Substitutions in a minibinder against cytochrome c oxidase subunit VIb

The target is cytochrome c oxidase subunit VIb from Agaricomycotina.

Target sequence: MFGFGSSSSSAIEPGKAPSREQRQKCWAARDAFFACLDSHSVLQPPEAGKGAGTPCEAAQKEYETACGKSWIDYFNKRRVLEFRQAATLAEAARQREEAAKR

Starting binder sequence: SEKQDEEPIEILDKYNMSEDFGIKLILHFAELANEALEMPEEFFKKFDKAAKYIDETGLEEKLKKMSEEELKKEVRKLYKEFFLQ

Co-folded model of the target and the binder:
């Protein structure tokens, strides 16, 4: 039996909540997960905890481990909101170009 | 971008607003800005002013107790005051 099961925890700065390192881990995991969603043309992230069997399951688990629930809700909704805003602006630009062809 | 991620944290810390509530509040303001088709320039400057008002008047605890529907109505009032000038 290997009694070495103690996690050799990478030294984490004892901290103030929340540490810069904790935030950086959350943001990096978010970016990896969203990049995975982008590569599979998935806009809407799966519901938290409901990623089993999806293309980005592993990245989603890392993201949900690294970020607090409120941040996950915010980032997931911000992703969809930014896409909708970009689509609205692109449609307005197309309409202006159509009008200008007269 | 890193600025879009760091700036909300800085504002919430400055006014001692709880992270859960503050992030939800920011989301509600952003939803209203998107409905108005406004570019989000200076969004966090305007949020800073709203957060300062909430801190100075002690509104956070009252807003936290509201249902989501009530909170959205109050956020719309604050949006008109601080984002539409």
């Amino acid at each position: 039996m290997f009694g070495f099961g103690s996690s050799s925890s990478s030294a984490i700065e004892p901290g103030k909540a929340p540490s810069r390192e904790q935030r950086q881990k959350c943001w990096a995991a978010r970016d990896a997960f969203f990049a995975c969603l982008d590569s599979h043309s998935v806009l809407q992230p799966p519901e938290a905890g409901k990623g089993a069997g999806t293309p980005c399951e592993a990245a989603q688990k890392e993201y949900e481990t690294a970020c607090g629930k409120s941040w996950i809700d915010y980032f997931n909704k911000r992703r969809v909101l930014e896409f909708r805003q970009a689509a609205t602006l692109a449609e307005a630009a197309r309409q202006r170009e159509e009008a200008a062809k007269r | 971008s890193e600025k879009q991620d760091e700036e909300p944290i800085e504002i919430l810390d400055k006014y001692n607003m709880s992270e859960d509530f503050g992030i939800k509040l920011i989301l509600h303001f952003a939803e209203l800005a998107n409905e108005a088709l406004e570019m989000p320039e200076e969004f966090f400057k305007k949020f800073d002013k709203a957060a300062k008002y909430i801190d100075e008047t002690g509104l956070e605890e009252k807003l936290k107790k509201m249902s989501e529907e009530e909170l959205k109505k109050e956020v719309r009032k604050l949006y008109k005051e601080f984002f539409l000038q």

All structures and binding outcomes here are computed predictions, and none comes from an assay.

1. Assuming the binder acquires E6K, the complex is predicted to be about as stable as before. Glu6, in the binder's first helix, rests against target Trp27, and lysine does the same. Both side chains have a stretch of methylene groups that can lie on an aromatic ring, which may be why reversing the charge matters so little. The starting sequence remains the reference, meaning the best design so far and the one on which the next is built.

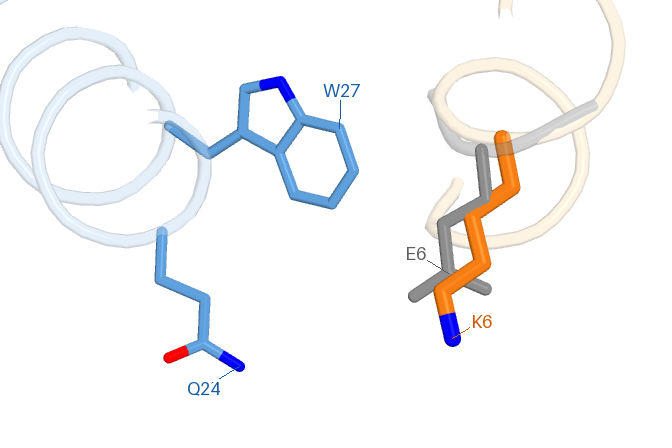
E6K beside target Gln24 and Trp27, with the old side chain in gray, the new one in orange and target residues in blue. Throughout, dashed lines are the polar contacts of just the one model drawn; a bond that most other predictions lack is treated as absent in the text.

2. Against the reference, the A30L design wins on predicted affinity. Ala30, in the binder's second helix, only grazes target Leu81, whereas leucine reaches both Leu81 and Tyr74 on the target. The likely explanation is that the longer hydrophobic side chain covers a nonpolar patch that a methyl group leaves open. A30L is carried forward in the new reference.

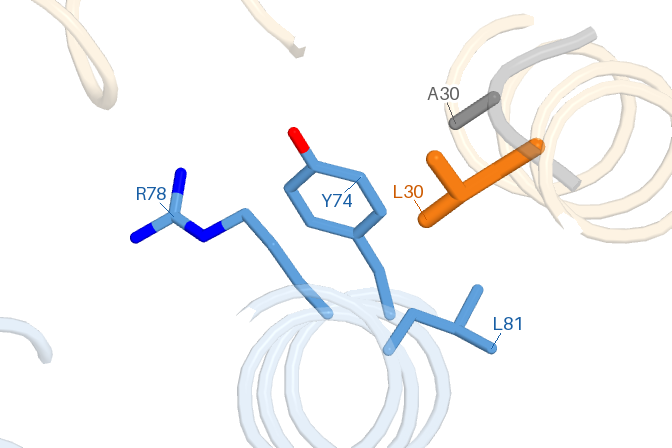
A30L with target Tyr74, Arg78 and Leu81.

3. As long as D20N is included, the binder is expected to underperform the reference. Asp20 in the binder's second helix hydrogen bonds to target Ser70, while Asn20 bonds to that serine through its backbone. The two residues are nearly the same size, so the carboxylate seems to be the better partner here. A new hydrogen bond from binder Gln4 to target Glu82 does not make up the difference.

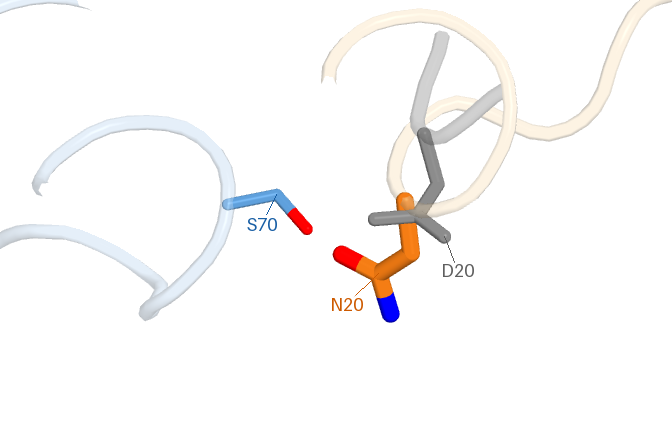
D20N next to target Ser70.

4. What S1V, D5Q and L30Y together do to predicted binding is reduce it. Binder position 1 has no lasting contact either way. Binder Asp5 lies against target Trp27 and forms salt bridges with Arg30 and Arg78, all of which Gln5 gives up. Binder Tyr30 keeps target Leu81 but trades Tyr74 for Arg78 and Glu82, hydrogen bonding to the latter. The binder also shifts on the target, and its Leu27 leaves target Asp73. The lost salt bridges are a plausible cause, though this design cannot separate the substitutions.

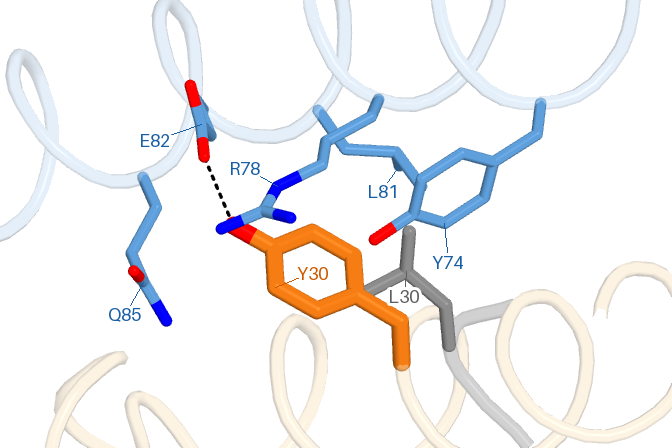
L30Y among target Tyr74, Arg78, Leu81, Glu82 and Gln85.

5. If the binder takes on L37M, the modelled complex is about as stable as before. Position 37 is in the loop after the binder's second helix, and in this background neither leucine nor methionine stays in contact with the target. An even result fits an exchange of similar hydrophobic residues at an unengaged position, and the reference keeps Leu37.

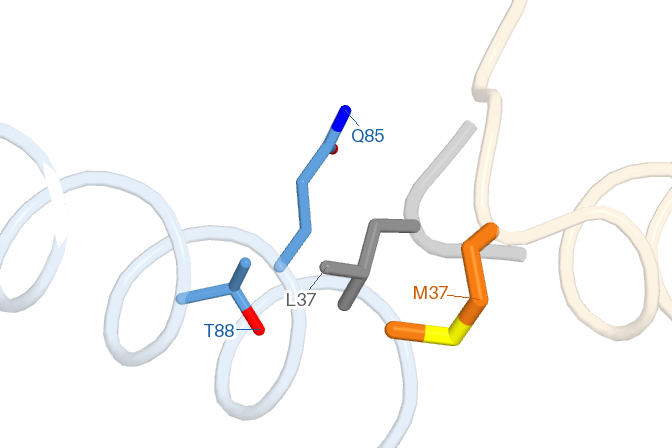
L37M with target Gln85 and Thr88.

6. Compared with the reference, the I23W design loses heavily on predicted affinity. Ile23, in the binder's second helix, nestles against target Ser70, Trp71 and Tyr74. With tryptophan there, the binder cannot be placed reliably on the target, so there are no new contacts to interpret. A reasonable inference is that the indole is too large for a space that suits a compact aliphatic side chain.

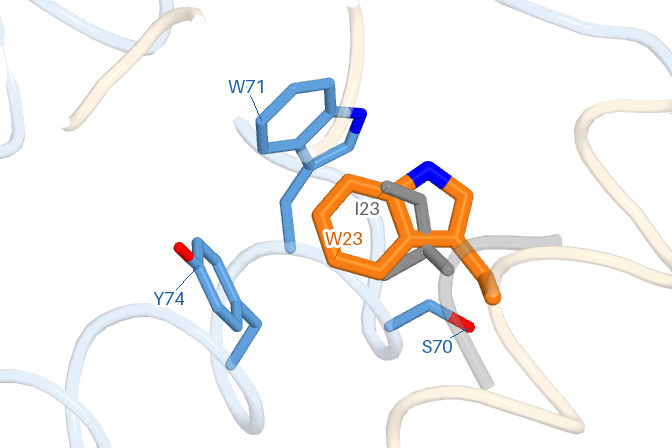
I23W with target Ser70, Trp71 and Tyr74.

7. With I9W included, the binder is predicted to fall behind the reference. Ile9 in the binder's first helix contacts target Arg23 and Trp71. Tryptophan keeps both and adds target Pro18 and Trp27, while binder Pro8 comes against Trp71. However, the salt bridge between binder Glu19 and target Arg23 disappears. The bulky ring may disturb its neighbors at a cost greater than the extra contact repays.

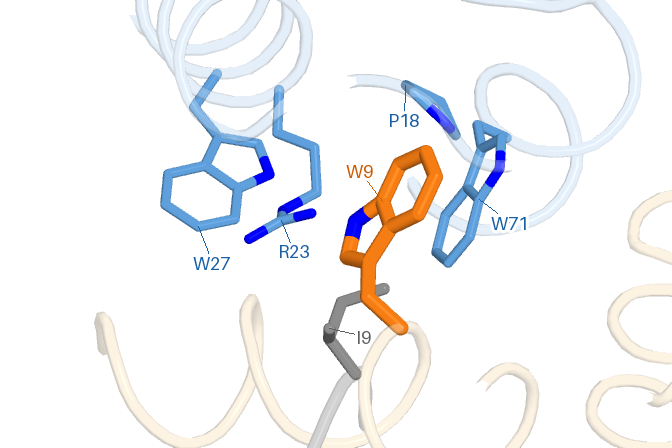
I9W among target Pro18, Arg23, Trp27 and Trp71.

8. The effect of D5Q alone on computed binding is to reduce it sharply. Gln5 in the binder's first helix still lies on target Trp27, and it touches and hydrogen bonds to Arg30. Being neutral, it cannot reproduce the salt bridges that Asp5 makes with target Arg30 and Arg78. This points to negative charge as the important feature, and suggests that D5Q contributes to the loss in design 4.

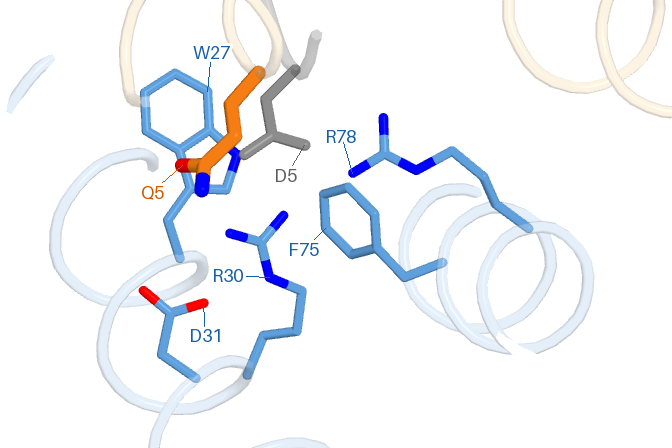
D5Q with target Trp27, Arg30, Asp31, Phe75 and Arg78.

9. Assuming the binder acquires I23K, the complex is expected to be far less stable. As with tryptophan, no dependable arrangement emerges to replace the fit of binder Ile23 against target Ser70, Trp71 and Tyr74. Lysine would bring a charge into a largely aromatic site, probably at a steep cost in lost hydration. Taken together, the two designs suggest that this position needs both moderate size and nonpolar character.

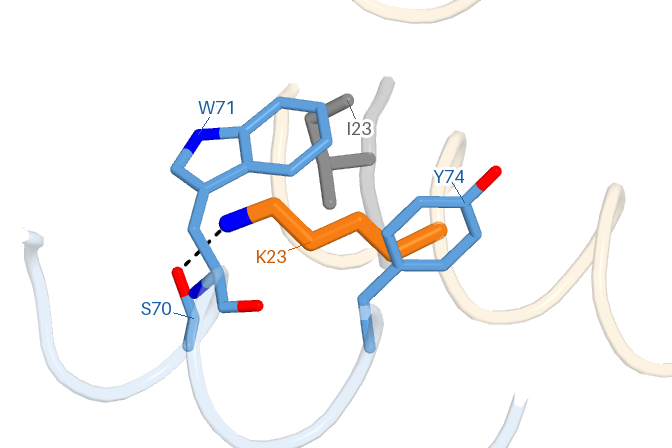
I23K beside target Ser70, Trp71 and Tyr74.

10. Against the reference, the design with E19F, L30I and P40Y loses badly on predicted affinity. In the reference, binder Glu19 forms a salt bridge with target Arg23 and both touches and hydrogen bonds to Trp71. Binder Leu30 covers target Tyr74 and Leu81, and Pro40, in the binder's third helix, just brushes target Gln85. The variant has no trustworthy placement. Phenylalanine cannot make the polar contacts of glutamate, but any of the three substitutions could be responsible.

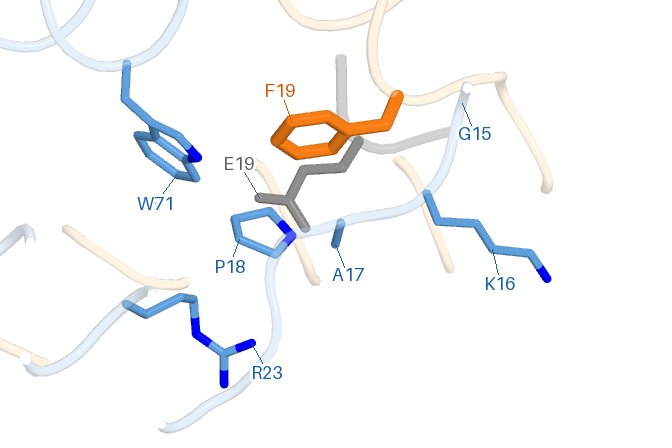
E19F with target Gly15, Lys16, Ala17, Pro18, Arg23 and Trp71.

11. As long as it carries D20Y, the binder is predicted to trail the reference. The hydrogen bond from binder Asp20 to target Ser70 is gone, and the tyrosine makes only glancing contact with that serine. Since both a similar-sized amide and a large aromatic fare worse, a short acidic side chain appears to suit this spot.

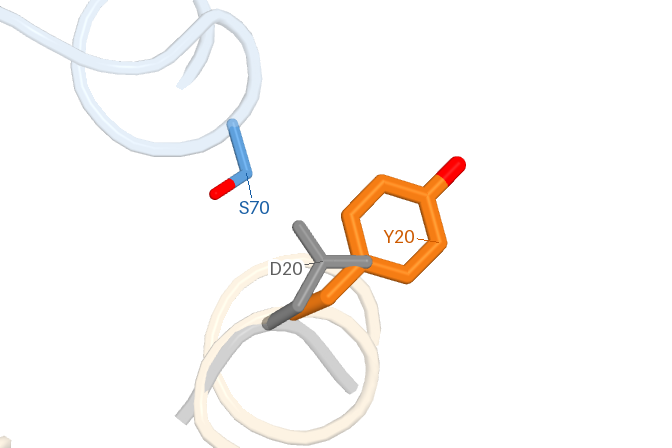
D20Y next to target Ser70.

12. What I9F, L30A and M39Y do to modelled binding is weaken it greatly. Binder Phe9 adds target Pro18 and Trp27, much as tryptophan does. Binder Ala30 lets go of target Tyr74 and Leu81, and Tyr39 in the binder's loop loses the contact of Met39 with target Gln85. Binder Ile26, Leu27 and Asn34 also lose contacts, although Gln4 gains target Arg78 and Leu37 gains target Leu81. Undoing the favorable substitution of design 2 probably explains part of the drop, with the second helix loosening along its length.

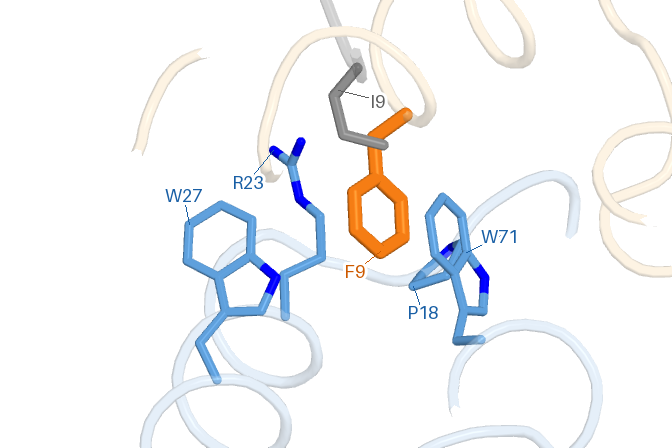
I9F among target Pro18, Arg23, Trp27 and Trp71.

13. If the binder takes on I9V, E19K and L37A, the predicted complex is much less stable. Binder Val9 retains target Arg23 and Trp71, and position 37 is unengaged before and after. The visible change is at binder position 19, where lysine loses the salt bridge to target Arg23 and all contact with Trp71. Placing a positive charge near an arginine is the likeliest problem, though E19K is not tested alone.

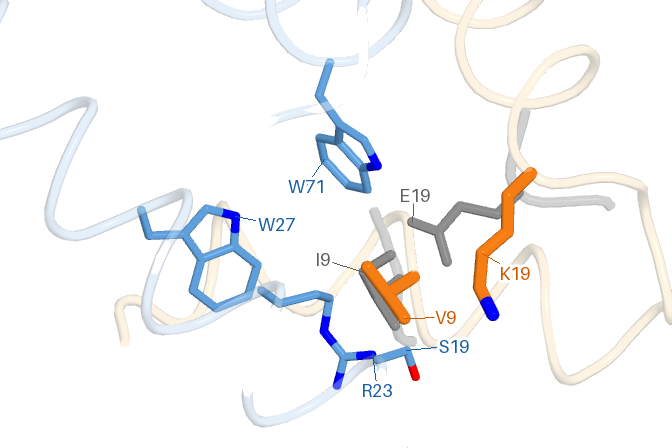
I9V and E19K with target Ser19, Arg23, Trp27 and Trp71.

14. Set against the reference, the E31I design wins on computed affinity. Glu31 in the binder's second helix hardly reaches target Lys77, despite their opposite charges. Isoleucine settles against that lysine, presumably along the hydrocarbon part of its side chain. Binder Leu27 also gains target Tyr74, and binder Gln4 hydrogen bonds to target Glu82, so some of the benefit may be indirect. E31I joins A30L in the reference.

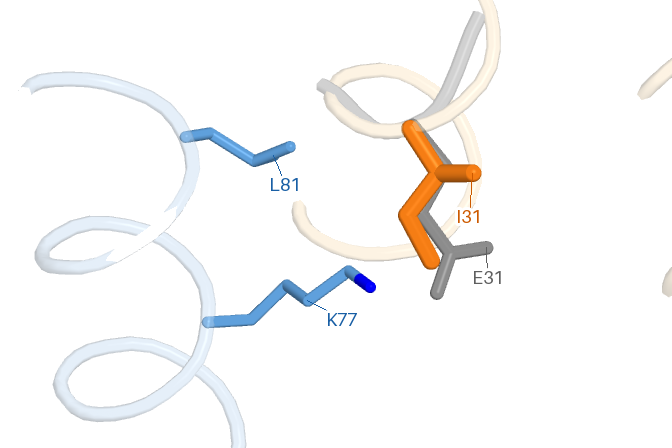
E31I beside target Lys77 and Leu81.

15. With D5Y included, the binder is expected to fall far short of the reference. Binder Tyr5 lies against target Arg30, Phe75 and Arg78, but it gives up the Trp27 contact and the salt bridges of aspartate. This agrees with D5Q: neither hydrogen bonding nor aromatic surface seems able to replace a negative charge beside these arginines.

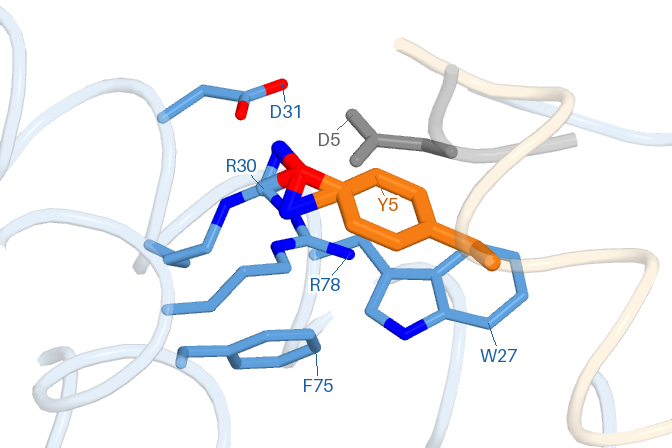
D5Y with target Trp27, Arg30, Asp31, Phe75 and Arg78.

16. The combined effect of I9Y, L27W and M39I on predicted binding is to reduce it. Binder Tyr9 meets target Arg23, Trp27 and Trp71, as Ile9 does in the current reference. Binder Trp27 keeps target Lys77 but exchanges Asp73 and Tyr74 for Leu81, and binder position 39, previously unengaged, only skims target Gln85. Meanwhile binder Leu30 loses target Tyr74, Ile31 loses target Lys77, and Gln4 loses its hydrogen bond to target Glu82. The new tryptophan may crowd its helix neighbors, although its effect is not isolated.

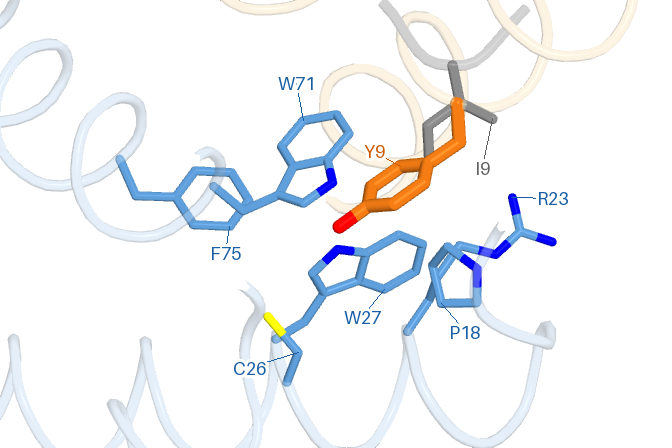
I9Y among target Pro18, Arg23, Cys26, Trp27, Trp71 and Phe75.

17. Assuming the binder acquires E6M, the computed stability of the complex is essentially unchanged. In this reference, binder Glu6 touches target Trp27 and forms a salt bridge with target Arg20. Methionine keeps only the Trp27 contact, so that salt bridge appears to add little. As in design 1, the position tolerates a long side chain of different charge, and Glu6 stays.

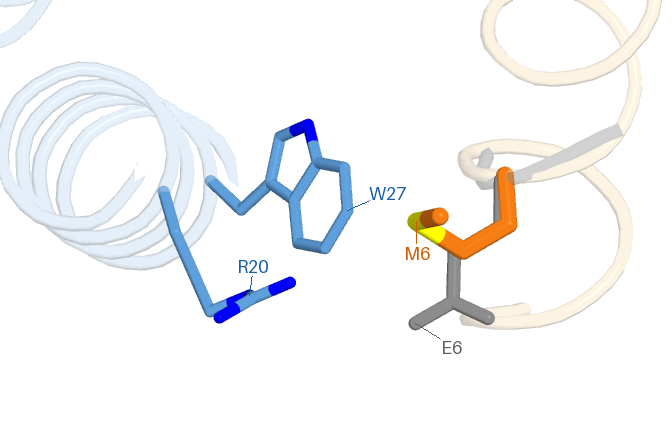
E6M beside target Arg20 and Trp27.

18. Against the reference, the design with E19Q, I23L and E38M wins on predicted affinity. Binder residue 19 leaves target Pro18, Arg23 and Trp71 and, as glutamine, lies along the target loop at Gly15, Lys16 and Ala17, with a hydrogen bond between its backbone and that of Gly15. Binder Leu23 keeps target Ser70, Trp71 and Tyr74. Binder Met38 bonds through its backbone to target Gln85, which Glu38 only grazes. Elsewhere, binder Glu6 gains a salt bridge to target Arg23, Pro8 meets target Tyr74, and Asp20 settles against target Ser70, while binder Leu27, Leu30 and Ile31 give up some contact. Engaging the target loop may help, but the credit belongs to the set, and all three substitutions enter the reference.

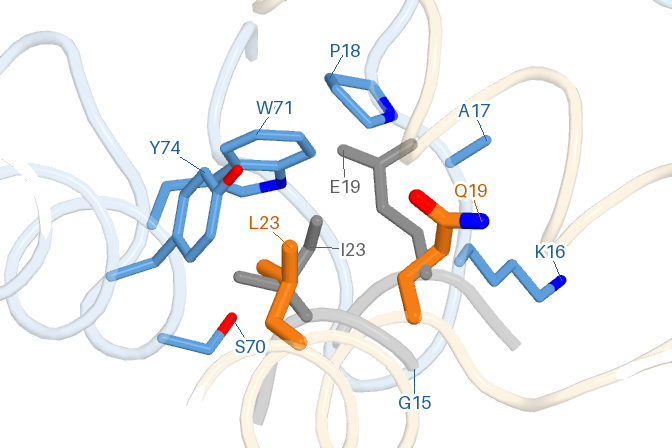
E19Q and I23L with target Gly15 to Pro18, Ser70, Trp71 and Tyr74.

19. As long as Q19D, L23I and N34E are included, the binder is predicted to underperform the reference by a wide margin. Binder Asp19 abandons target Gly15 to Ala17 for Pro18, Trp71 and a salt bridge with Arg23, which binder Glu6 loses. Ile23 has the same partners as Leu23. Asn34, in the binder's second helix, touches target Leu81 and Gln85 and hydrogen bonds to the Leu81 backbone, whereas Glu34 turns to salt bridges with target Lys77 and Arg84. The new charge pairs apparently fail to repay the lost backbone bonds and close fit, though no single substitution can be blamed. None is kept.

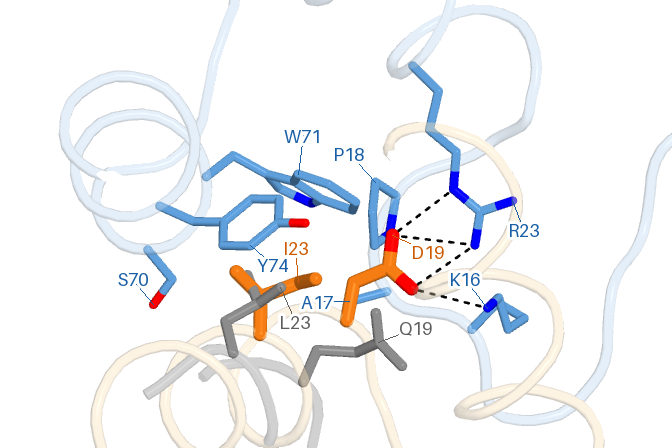
Q19D and L23I with target Lys16 to Pro18, Arg23, Ser70, Trp71 and Tyr74.

The best of the series is design 18, which carries E19Q, I23L, A30L, E31I and E38M. It is predicted to bind far better than the starting sequence, and its interface is modelled with confidence.

Final binder sequence: SEKQDEEPIEILDKYNMSQDFGLKLILHFLILANEALMMPEEFFKKFDKAAKYIDETGLEEKLKKMSEEELKKEVRKLYKEFFLQ

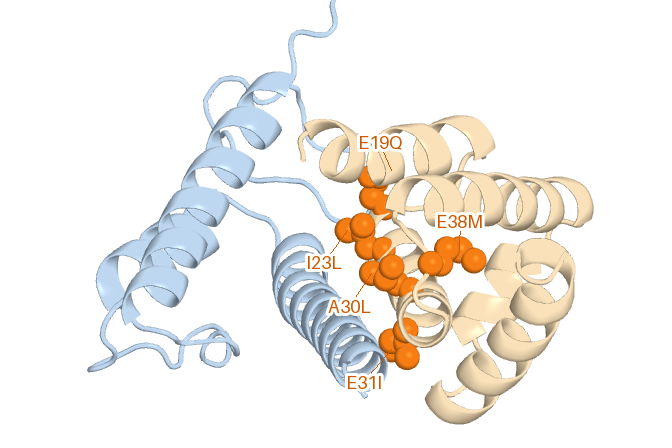
The whole final complex, with the target in pale blue, the binder in pale orange and side chains that differ from the start as orange spheres.

On the binder's first helix, the predictions favor aspartate at position 5, paired with target Arg30 and Arg78; both neutral replacements are very costly when tested alone. Isoleucine suits position 9, against target Arg23, Trp27 and Trp71. Every design with an aromatic there does worse, though only tryptophan is tested by itself.

On the second helix, they favor leucine or isoleucine at position 23, against target Ser70, Trp71 and Tyr74, and aspartate at 20 for target Ser70. Leucine at 30 and isoleucine at 31 each improve predicted binding near target Lys77 and Leu81, extending the nonpolar face formed by binder Ile26 and Leu27. Binder Gln19 by the target loop, Asn34 by target Leu81 and Met38 by target Gln85 belong to the preferred design, but the evidence for them comes only from combined substitutions. Positions 6 and 37 tolerate the single substitutions tried.

The predictions argue against removing the acid at binder position 5 or 20, against tryptophan or lysine at 23 and, less certainly, against lysine at 19 or large aromatics at 27 and 30. Overall, they favor a face of medium-sized aliphatic side chains with a few well-placed acids, since extra bulk or extra salt bridges alone do not ensure a better design.